# Stepwise substitutions in a minibinder against a MerR-like protein

The target was a bacterial MerR-like DNA binding protein, possibly a single domain of it. Its binding site combined a helical surface of mixed nonpolar and charged side chains with a nearby β-strand.

Target sequence: MTSDATSTAPSYPLAELCVLADLPPRTVRYYVQIGLVDRPEGETRAARYGSRHLEQLLQIKKWTAAGLALDRIRELLHGAAPPPVPRTRAVGSVEVRSHLLVADGVEVVIEPGRAGLSPQQARRFIQGVMAAYQQITQEAEPAHPPPPTPPSERSK

Starting 90-residue minibinder: QDDDDDDLKSVRVTVRDYGGDEWVKTEEVQMSGDPYYVLANVNKRRNTLVLLLKDERGDSKVLQFPTKSPPPIEVDIVLDGGFPKRITVR

Here is the predicted structure of the unmutated complex.
Amino acid sequence: MTSDATSTAPSYPLAELCVLADLPPRTVRYYVQIGLVDRPEGETRAARYGSRHLEQLLQIKKWTAAGLALDRIRELLHGAAPPPVPRTRAVGSVEVRSHLLVADGVEVVIEPGRAGLSPQQARRFIQGVMAAYQQITQEAEPAHPPPPTPPSERSK
Amino acid sequence: QDDDDDDLKSVRVTVRDYGGDEWVKTEEVQMSGDPYYVLANVNKRRNTLVLLLKDERGDSKVLQFPTKSPPPIEVDIVLDGGFPKRITVR
């Protein structure tokens, strides 16, 4: 019974990780050496990196572009505090907004990092918005079911 | 509840390259939940956009898309049974 067949996460050698993150290998190795990026699986030339390492590298790039020092970035990556949501202050920032199309011309926009909603809470919130929209549009168009008694066809 | 731990959802990711064309490319991936956390990088030398999607369970997917133009690049992400997201990579 082998227990080592449970690893299904993507795995990259250093060279591929560097291409994905668009960073020089010596920069990535430096971040690992100082503990800013987690150590890879395996040894030296057989080292394998995963999506977690790519995430850390992309977060570092985002925060260095925002002007944060590495000590601050280490705290954000490895501390208990949630990452701050940067305001859209600089070119190159990533802006994440969730758009729900409620109806033609009606959209709800949420910033997940600021709203503090779990996915389940966000789903319940959106369902409530849709129910309210339906209720309001039903009030403008009364529920008058014409086919209870009168003939349903005009060709008669 | 038979397979709540392995319940995967279909996530469609569509990239629009607003740099001058109607370039649209769609990829579909399976994820454990809503990919509400997104990181991105544009590699201009390789003309690629790299996206890292992370869901509420910590599951991650990495996608690569060709690009024709520099930023801004808009990305639509739609989870089956969820709500769509639009990301601007600048």

All structures and binding effects here were model predictions, and experiments might show otherwise.

Initially, binder Leu39, Val50 and Leu52 lay against the helical surface around target Leu20, Leu54 and Leu58. Binder Lys54 formed a salt bridge with target Glu55, and binder Ile87 rested on Val96 in the target's strand. Each step was compared with the template, meaning the best design up to that point.

## Step 1: Tyr37Glu + Thr88Leu

Tyr37Glu + Thr88Leu left the modelled interaction about the same, and the template stayed. Binder Glu37 preserved the tyrosine's hydrogen bond to target Gln59 and touched target Pro119, but sat near the like charge of target Glu55. Binder residue 88, previously grazing target Glu95, gained a backbone hydrogen bond with target Arg97. Gains and repulsion may have cancelled.

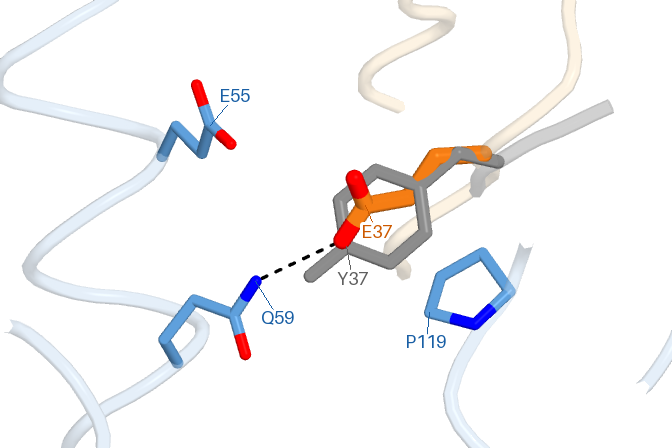
Tyr37Glu near target Glu55, Gln59 and Pro119, with the old binder laid onto the new pose (old side chain gray, new orange, target residues blue). Throughout, dashed lines are the polar contacts of just the one model drawn; the text counts only contacts that most of the models share.

## Step 2: Tyr37Lys + Arg46Val

Tyr37Lys + Arg46Val was computed to be strongly unfavorable and was dropped. The variant could not be placed reliably on the target. In the template, binder Tyr37 hydrogen-bonded to target Gln59 and binder Arg46 leaned on target Val19. A positive charge at 37 or a short side chain at 46 could have disrupted these contacts.

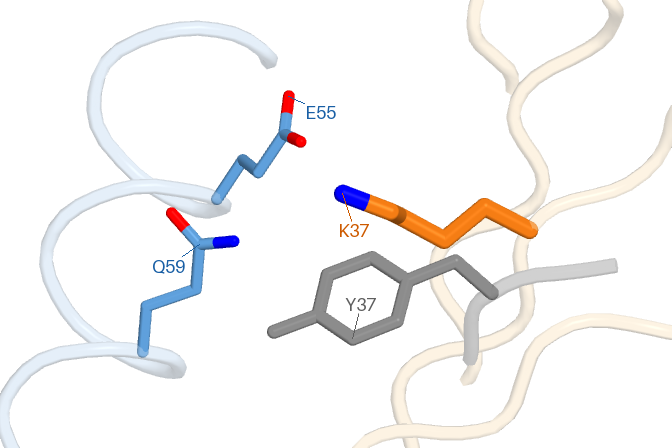
Tyr37Lys beside target Glu55 and Gln59.

## Step 3: Leu39Thr + Lys54Asn + Arg86Glu

With Leu39Thr + Lys54Asn + Arg86Glu, the modelled interaction got much weaker, so the template stood. No dependable pose emerged. Binder Leu39 had covered target Glu55, Leu58 and Gln59, which a small threonine would probably do poorly, and neutral asparagine could not replace binder Lys54's salt bridge. Binder Arg86 had only brushed the target.

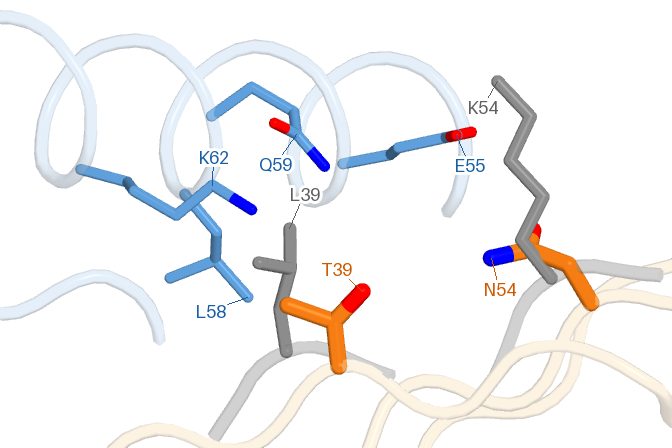
Leu39Thr + Lys54Asn with target Glu55, Leu58, Gln59 and Lys62.

## Step 4: Val50Ile + Ser60Gly

Val50Ile + Ser60Gly was computed to be unfavorable and was not kept. The pose was uncertain. Isoleucine may have crowded the spot where binder Val50 met target Leu20, or glycine may have loosened the binder strand near target Ser51.

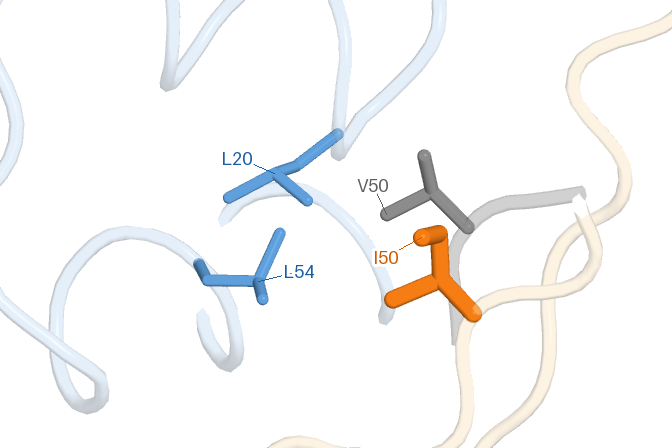
Val50Ile next to target Leu20 and Leu54.

## Step 5: Leu52Lys + Glu56Gly + Arg86Lys

Leu52Lys + Glu56Gly + Arg86Lys made the modelled interaction far weaker and was discarded. Binder Leu52 had nestled against target Ser51, Leu54 and Glu55, whereas the other two positions had made little or no contact. Burying a charge at 52 was a plausible cause, though no reliable pose was available to support it.

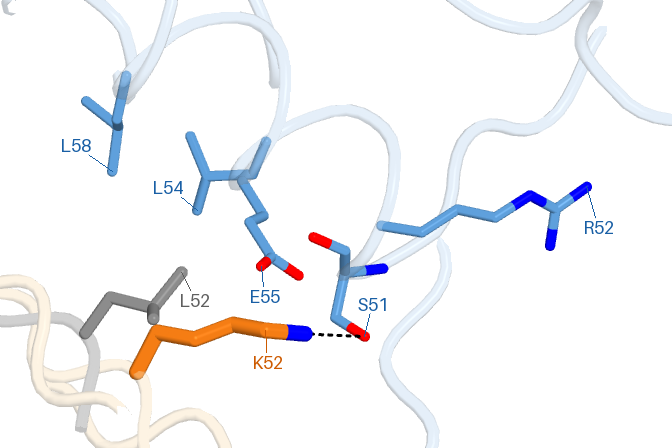
Leu52Lys among target Ser51, Arg52, Leu54, Glu55 and Leu58.

## Step 6: Ser60Leu + Pro84Thr + Arg86Glu

Ser60Leu + Pro84Thr + Arg86Glu was computed to be favorable and became the template. All three positions had been marginal contacts. Now binder Leu60 packed against target Ser51 and Glu55, while binder Thr84, Glu86 and Arg90 formed backbone hydrogen bonds with target His99, Arg97 and Ser93, respectively.

This pattern suggested β-strand pairing between the chains. Threonine supplies the backbone NH that proline lacks, and glutamate should suit the surroundings of target Arg97 better than arginine. No substitution could be credited alone, and Arg86Glu had not rescued step 3.

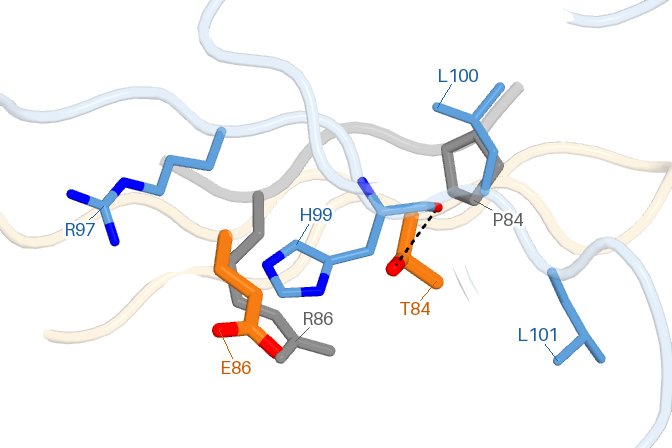
Arg86Glu + Pro84Thr along target Arg97, His99, Leu100 and Leu101.

## Step 7: Val38Gln + Lys54Gln + Glu86Gln

The modelled interaction got much weaker with Val38Gln + Lys54Gln + Glu86Gln, and the template was retained. The pose was unreliable. As in step 3, the charge pairing binder Lys54 with target Glu55 was removed, hinting that it mattered. However, binder Glu86 also lost its charge, and binder Val38, at the fringe of target Val96, became polar.

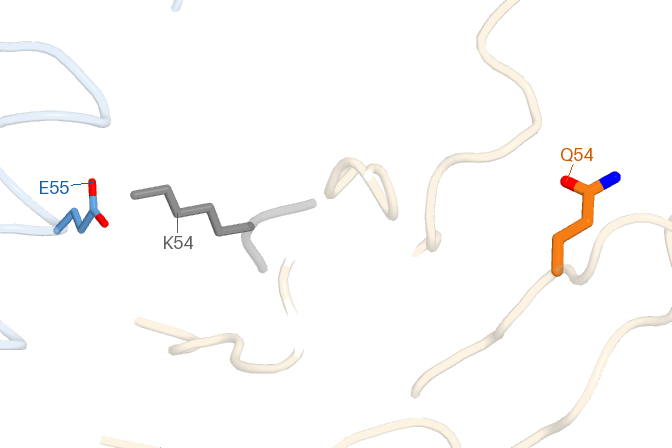
Lys54Gln near target Glu55, with the variant laid onto the earlier design's pose.

## Step 8: Tyr37Glu + Val50Thr + Gly81Asp

Tyr37Glu + Val50Thr + Gly81Asp made the modelled interaction stronger, and all three were carried forward. Binder Thr50 kept valine's packing against target Leu20 and added a hydrogen bond to its backbone. Threonine offers a hydroxyl in a valine-sized shape, which may have suited a spot too tight for isoleucine. Binder Glu37 hydrogen-bonded to target Gln59, which the template's tyrosine had only skimmed, despite nearby target Glu55. Binder residue 81 had no steady contact before or after. Their separate contributions remained unresolved.

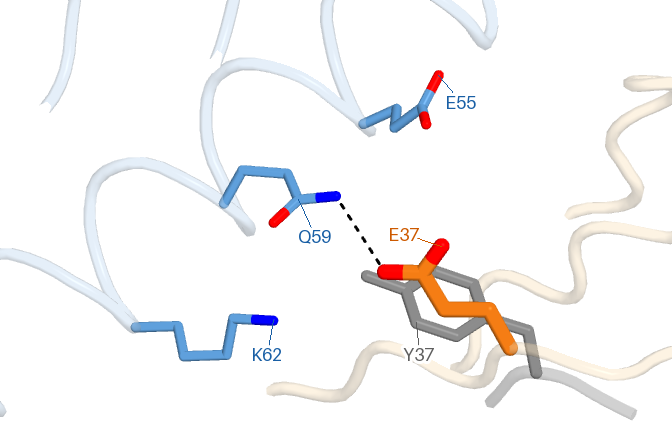
Tyr37Glu with target Glu55, Gln59 and Lys62.

## Step 9: Asn41Met + Glu56Gly + Glu86Asp

Asn41Met + Glu56Gly + Glu86Asp was computed to be unfavorable and was set aside. Binder Met41 spread over target Ala21, Asp22, Leu58 and Lys61 but lost asparagine's hydrogen bond to that lysine. Binder Gly56 gave up a salt bridge with target Arg123, and the shorter Asp86 lost a hydrogen bond to target His99. Extra packing apparently did not repay these polar losses.

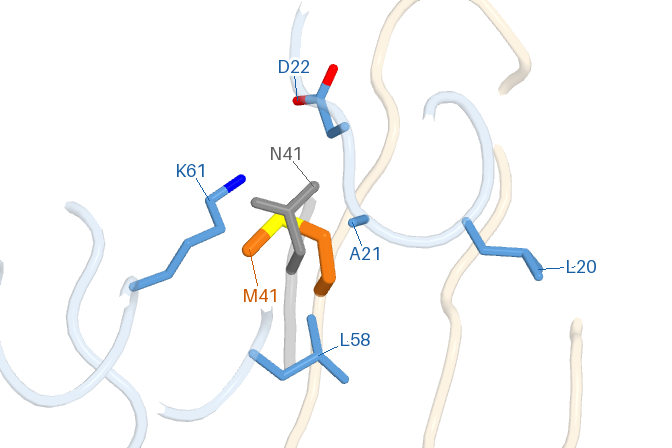
Asn41Met amid target Leu20, Ala21, Asp22, Leu58 and Lys61.

## Step 10: Tyr36Ala + Arg46Lys + Thr67Val

Tyr36Ala + Arg46Lys + Thr67Val was computed to be roughly neutral and was not adopted. Binder Ala36 still touched target Pro119, binder Lys46 still touched target Val19, and binder residue 67 still lacked a steady partner. The aromatic ring at 36 seemed dispensable.

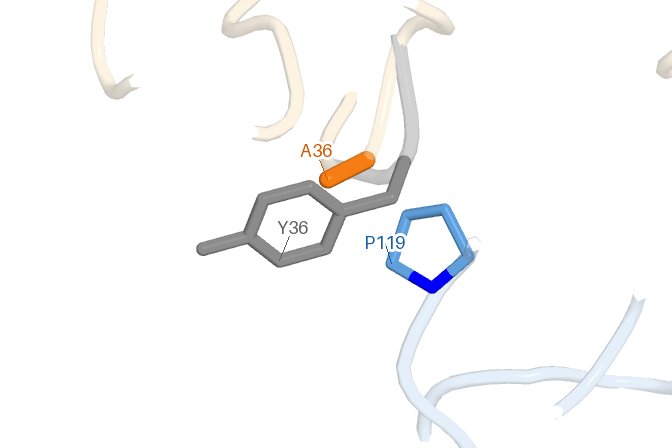
Tyr36Ala beside target Pro119.

## Step 11: Tyr36Ala + Ile87Val

With Tyr36Ala + Ile87Val, the modelled interaction got stronger, giving a new template. The smaller side chains kept their respective target partners, Pro119 and Val96, which now also met binder Asp34 and Lys85. Trimming may have let the chains settle closer. Step 10 hinted that Ile87Val mattered more, but its other substitutions prevented a clean comparison.

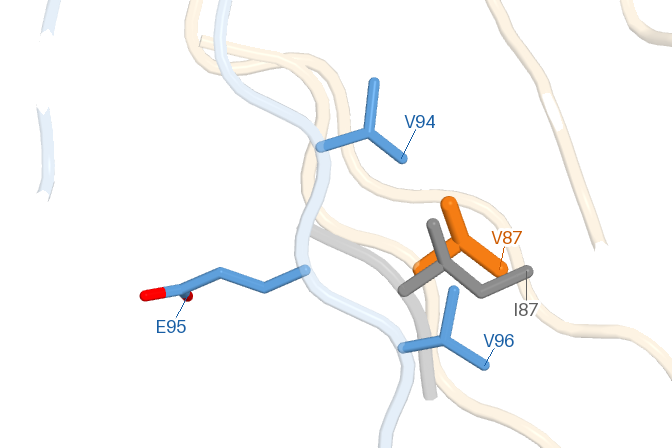
Ile87Val against target Val94, Glu95 and Val96.

## Step 12: Gln1His + Val89Ile

Gln1His + Val89Ile scarcely changed the modelled interaction, so the template remained. Binder residue 89 went from grazing target Ser93 to packing against target Val94, while binder Leu39 lost contact with target Lys62, possibly an even trade. Neither residue at binder position 1 engaged the target steadily.

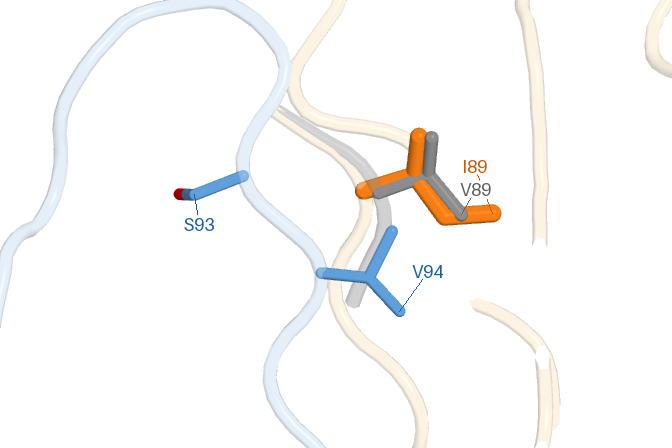
Val89Ile near target Ser93 and Val94.

## Step 13: Lys61Val + Thr67Val + Val89Ile

Lys61Val + Thr67Val + Val89Ile was computed to be about neutral and was left behind. Binder Ile89 again reached target Val94 as binder Leu39 left target Lys62. Binder positions 61 and 67 had no lasting contacts in either form, consistent with their apparent tolerance.

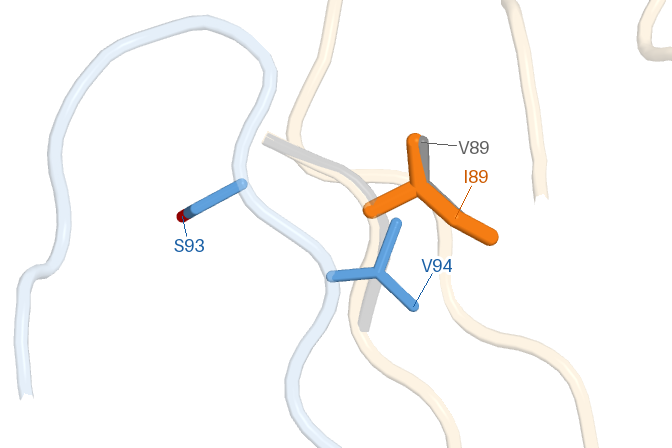
Val89Ile alongside target Ser93 and Val94.

## Step 14: Glu86Arg + Arg90Asp

Glu86Arg + Arg90Asp weakened the modelled interaction and was rejected. Binder Glu86 and Arg90 had formed salt bridges with target Arg97 and Glu95, respectively. After the charge reversals, binder Arg86 paired with target Glu107, and binder Asp90 with target Arg97. The backbone pairing slid by about two residues, and binder Thr84 lost its bond to target His99. The charge pattern therefore seemed to set the strands' alignment.

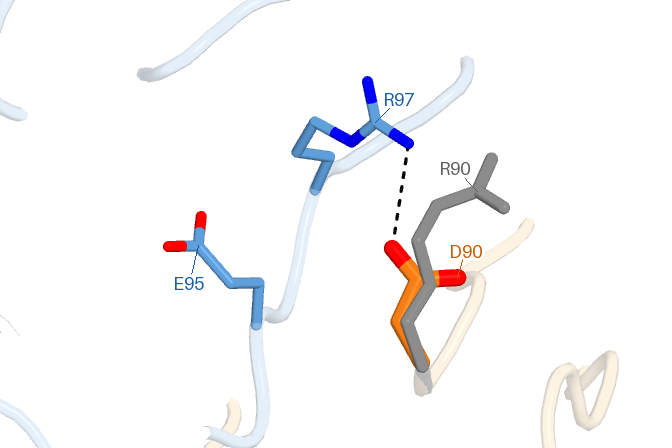
Arg90Asp with target Glu95 and Arg97, the old binder laid onto the new pose.

## Step 15: Asn41Glu + Glu86Leu

Asn41Glu + Glu86Leu was computed to be unfavorable, and the template stayed. Binder Glu41 turned the hydrogen bond with target Lys61 into a salt bridge but approached negatively charged target Asp22. Binder Leu86 kept its backbone bond while losing the salt bridge to target Arg97 and the hydrogen bond to target His99. Either change could have been responsible.

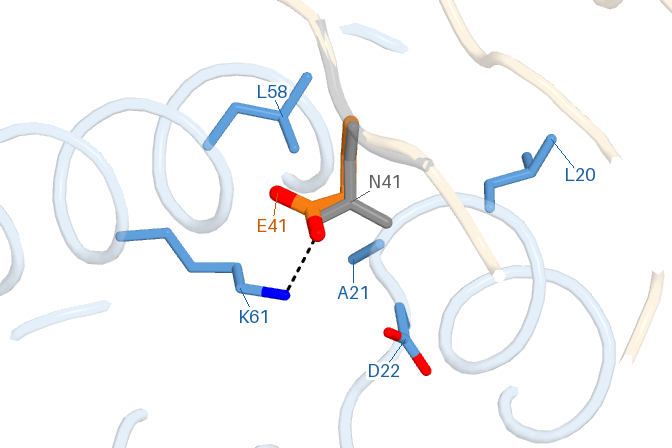
Asn41Glu among target Leu20, Ala21, Asp22, Leu58 and Lys61.

## The final design

The overall best came from step 11 and carried Tyr36Ala + Tyr37Glu + Val50Thr + Ser60Leu + Gly81Asp + Pro84Thr + Arg86Glu + Ile87Val. Its modelled interaction was far stronger than the starting design's, with a confidently predicted interface.

Final sequence: QDDDDDDLKSVRVTVRDYGGDEWVKTEEVQMSGDPAEVLANVNKRRNTLTLLLKDERGDLKVLQFPTKSPPPIEVDIVLDDGFTKEVTVR

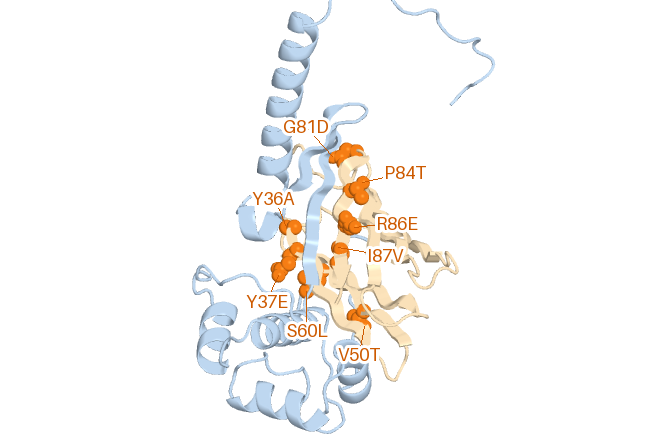
The whole final complex, with the target pale blue, the binder pale orange and side chains differing from the start as orange spheres.

## What the predictions favored

Against the target's helices, the predictions favored leucines at binder positions 39, 52 and 60, bordered by polar partners: Lys54 for target Glu55, Asn41 for target Lys61, and a compact Thr50 for target Leu20. In the final model, acidic binder residues also met basic patches, with Glu37 reaching target Lys62 and Asp34 and Asp81 reaching target Arg123.

Along the target's strand, they favored backbone pairing through binder residues 84 to 90, with Glu86 opposite target Arg97 and Arg90 opposite target Glu95. Small nonpolar side chains sufficed at binder positions 36 and 87, while binder Phe83 lay against target Leu100 and Ile126.

The binder changes to avoid, all inferred from combined substitutions, were lysine at 37 or 52, shortening at 39 or 46, extra bulk at 41 or 50, glycine at 56 or 60, neutralizing Lys54, and disturbing the Glu86 and Arg90 charge pattern.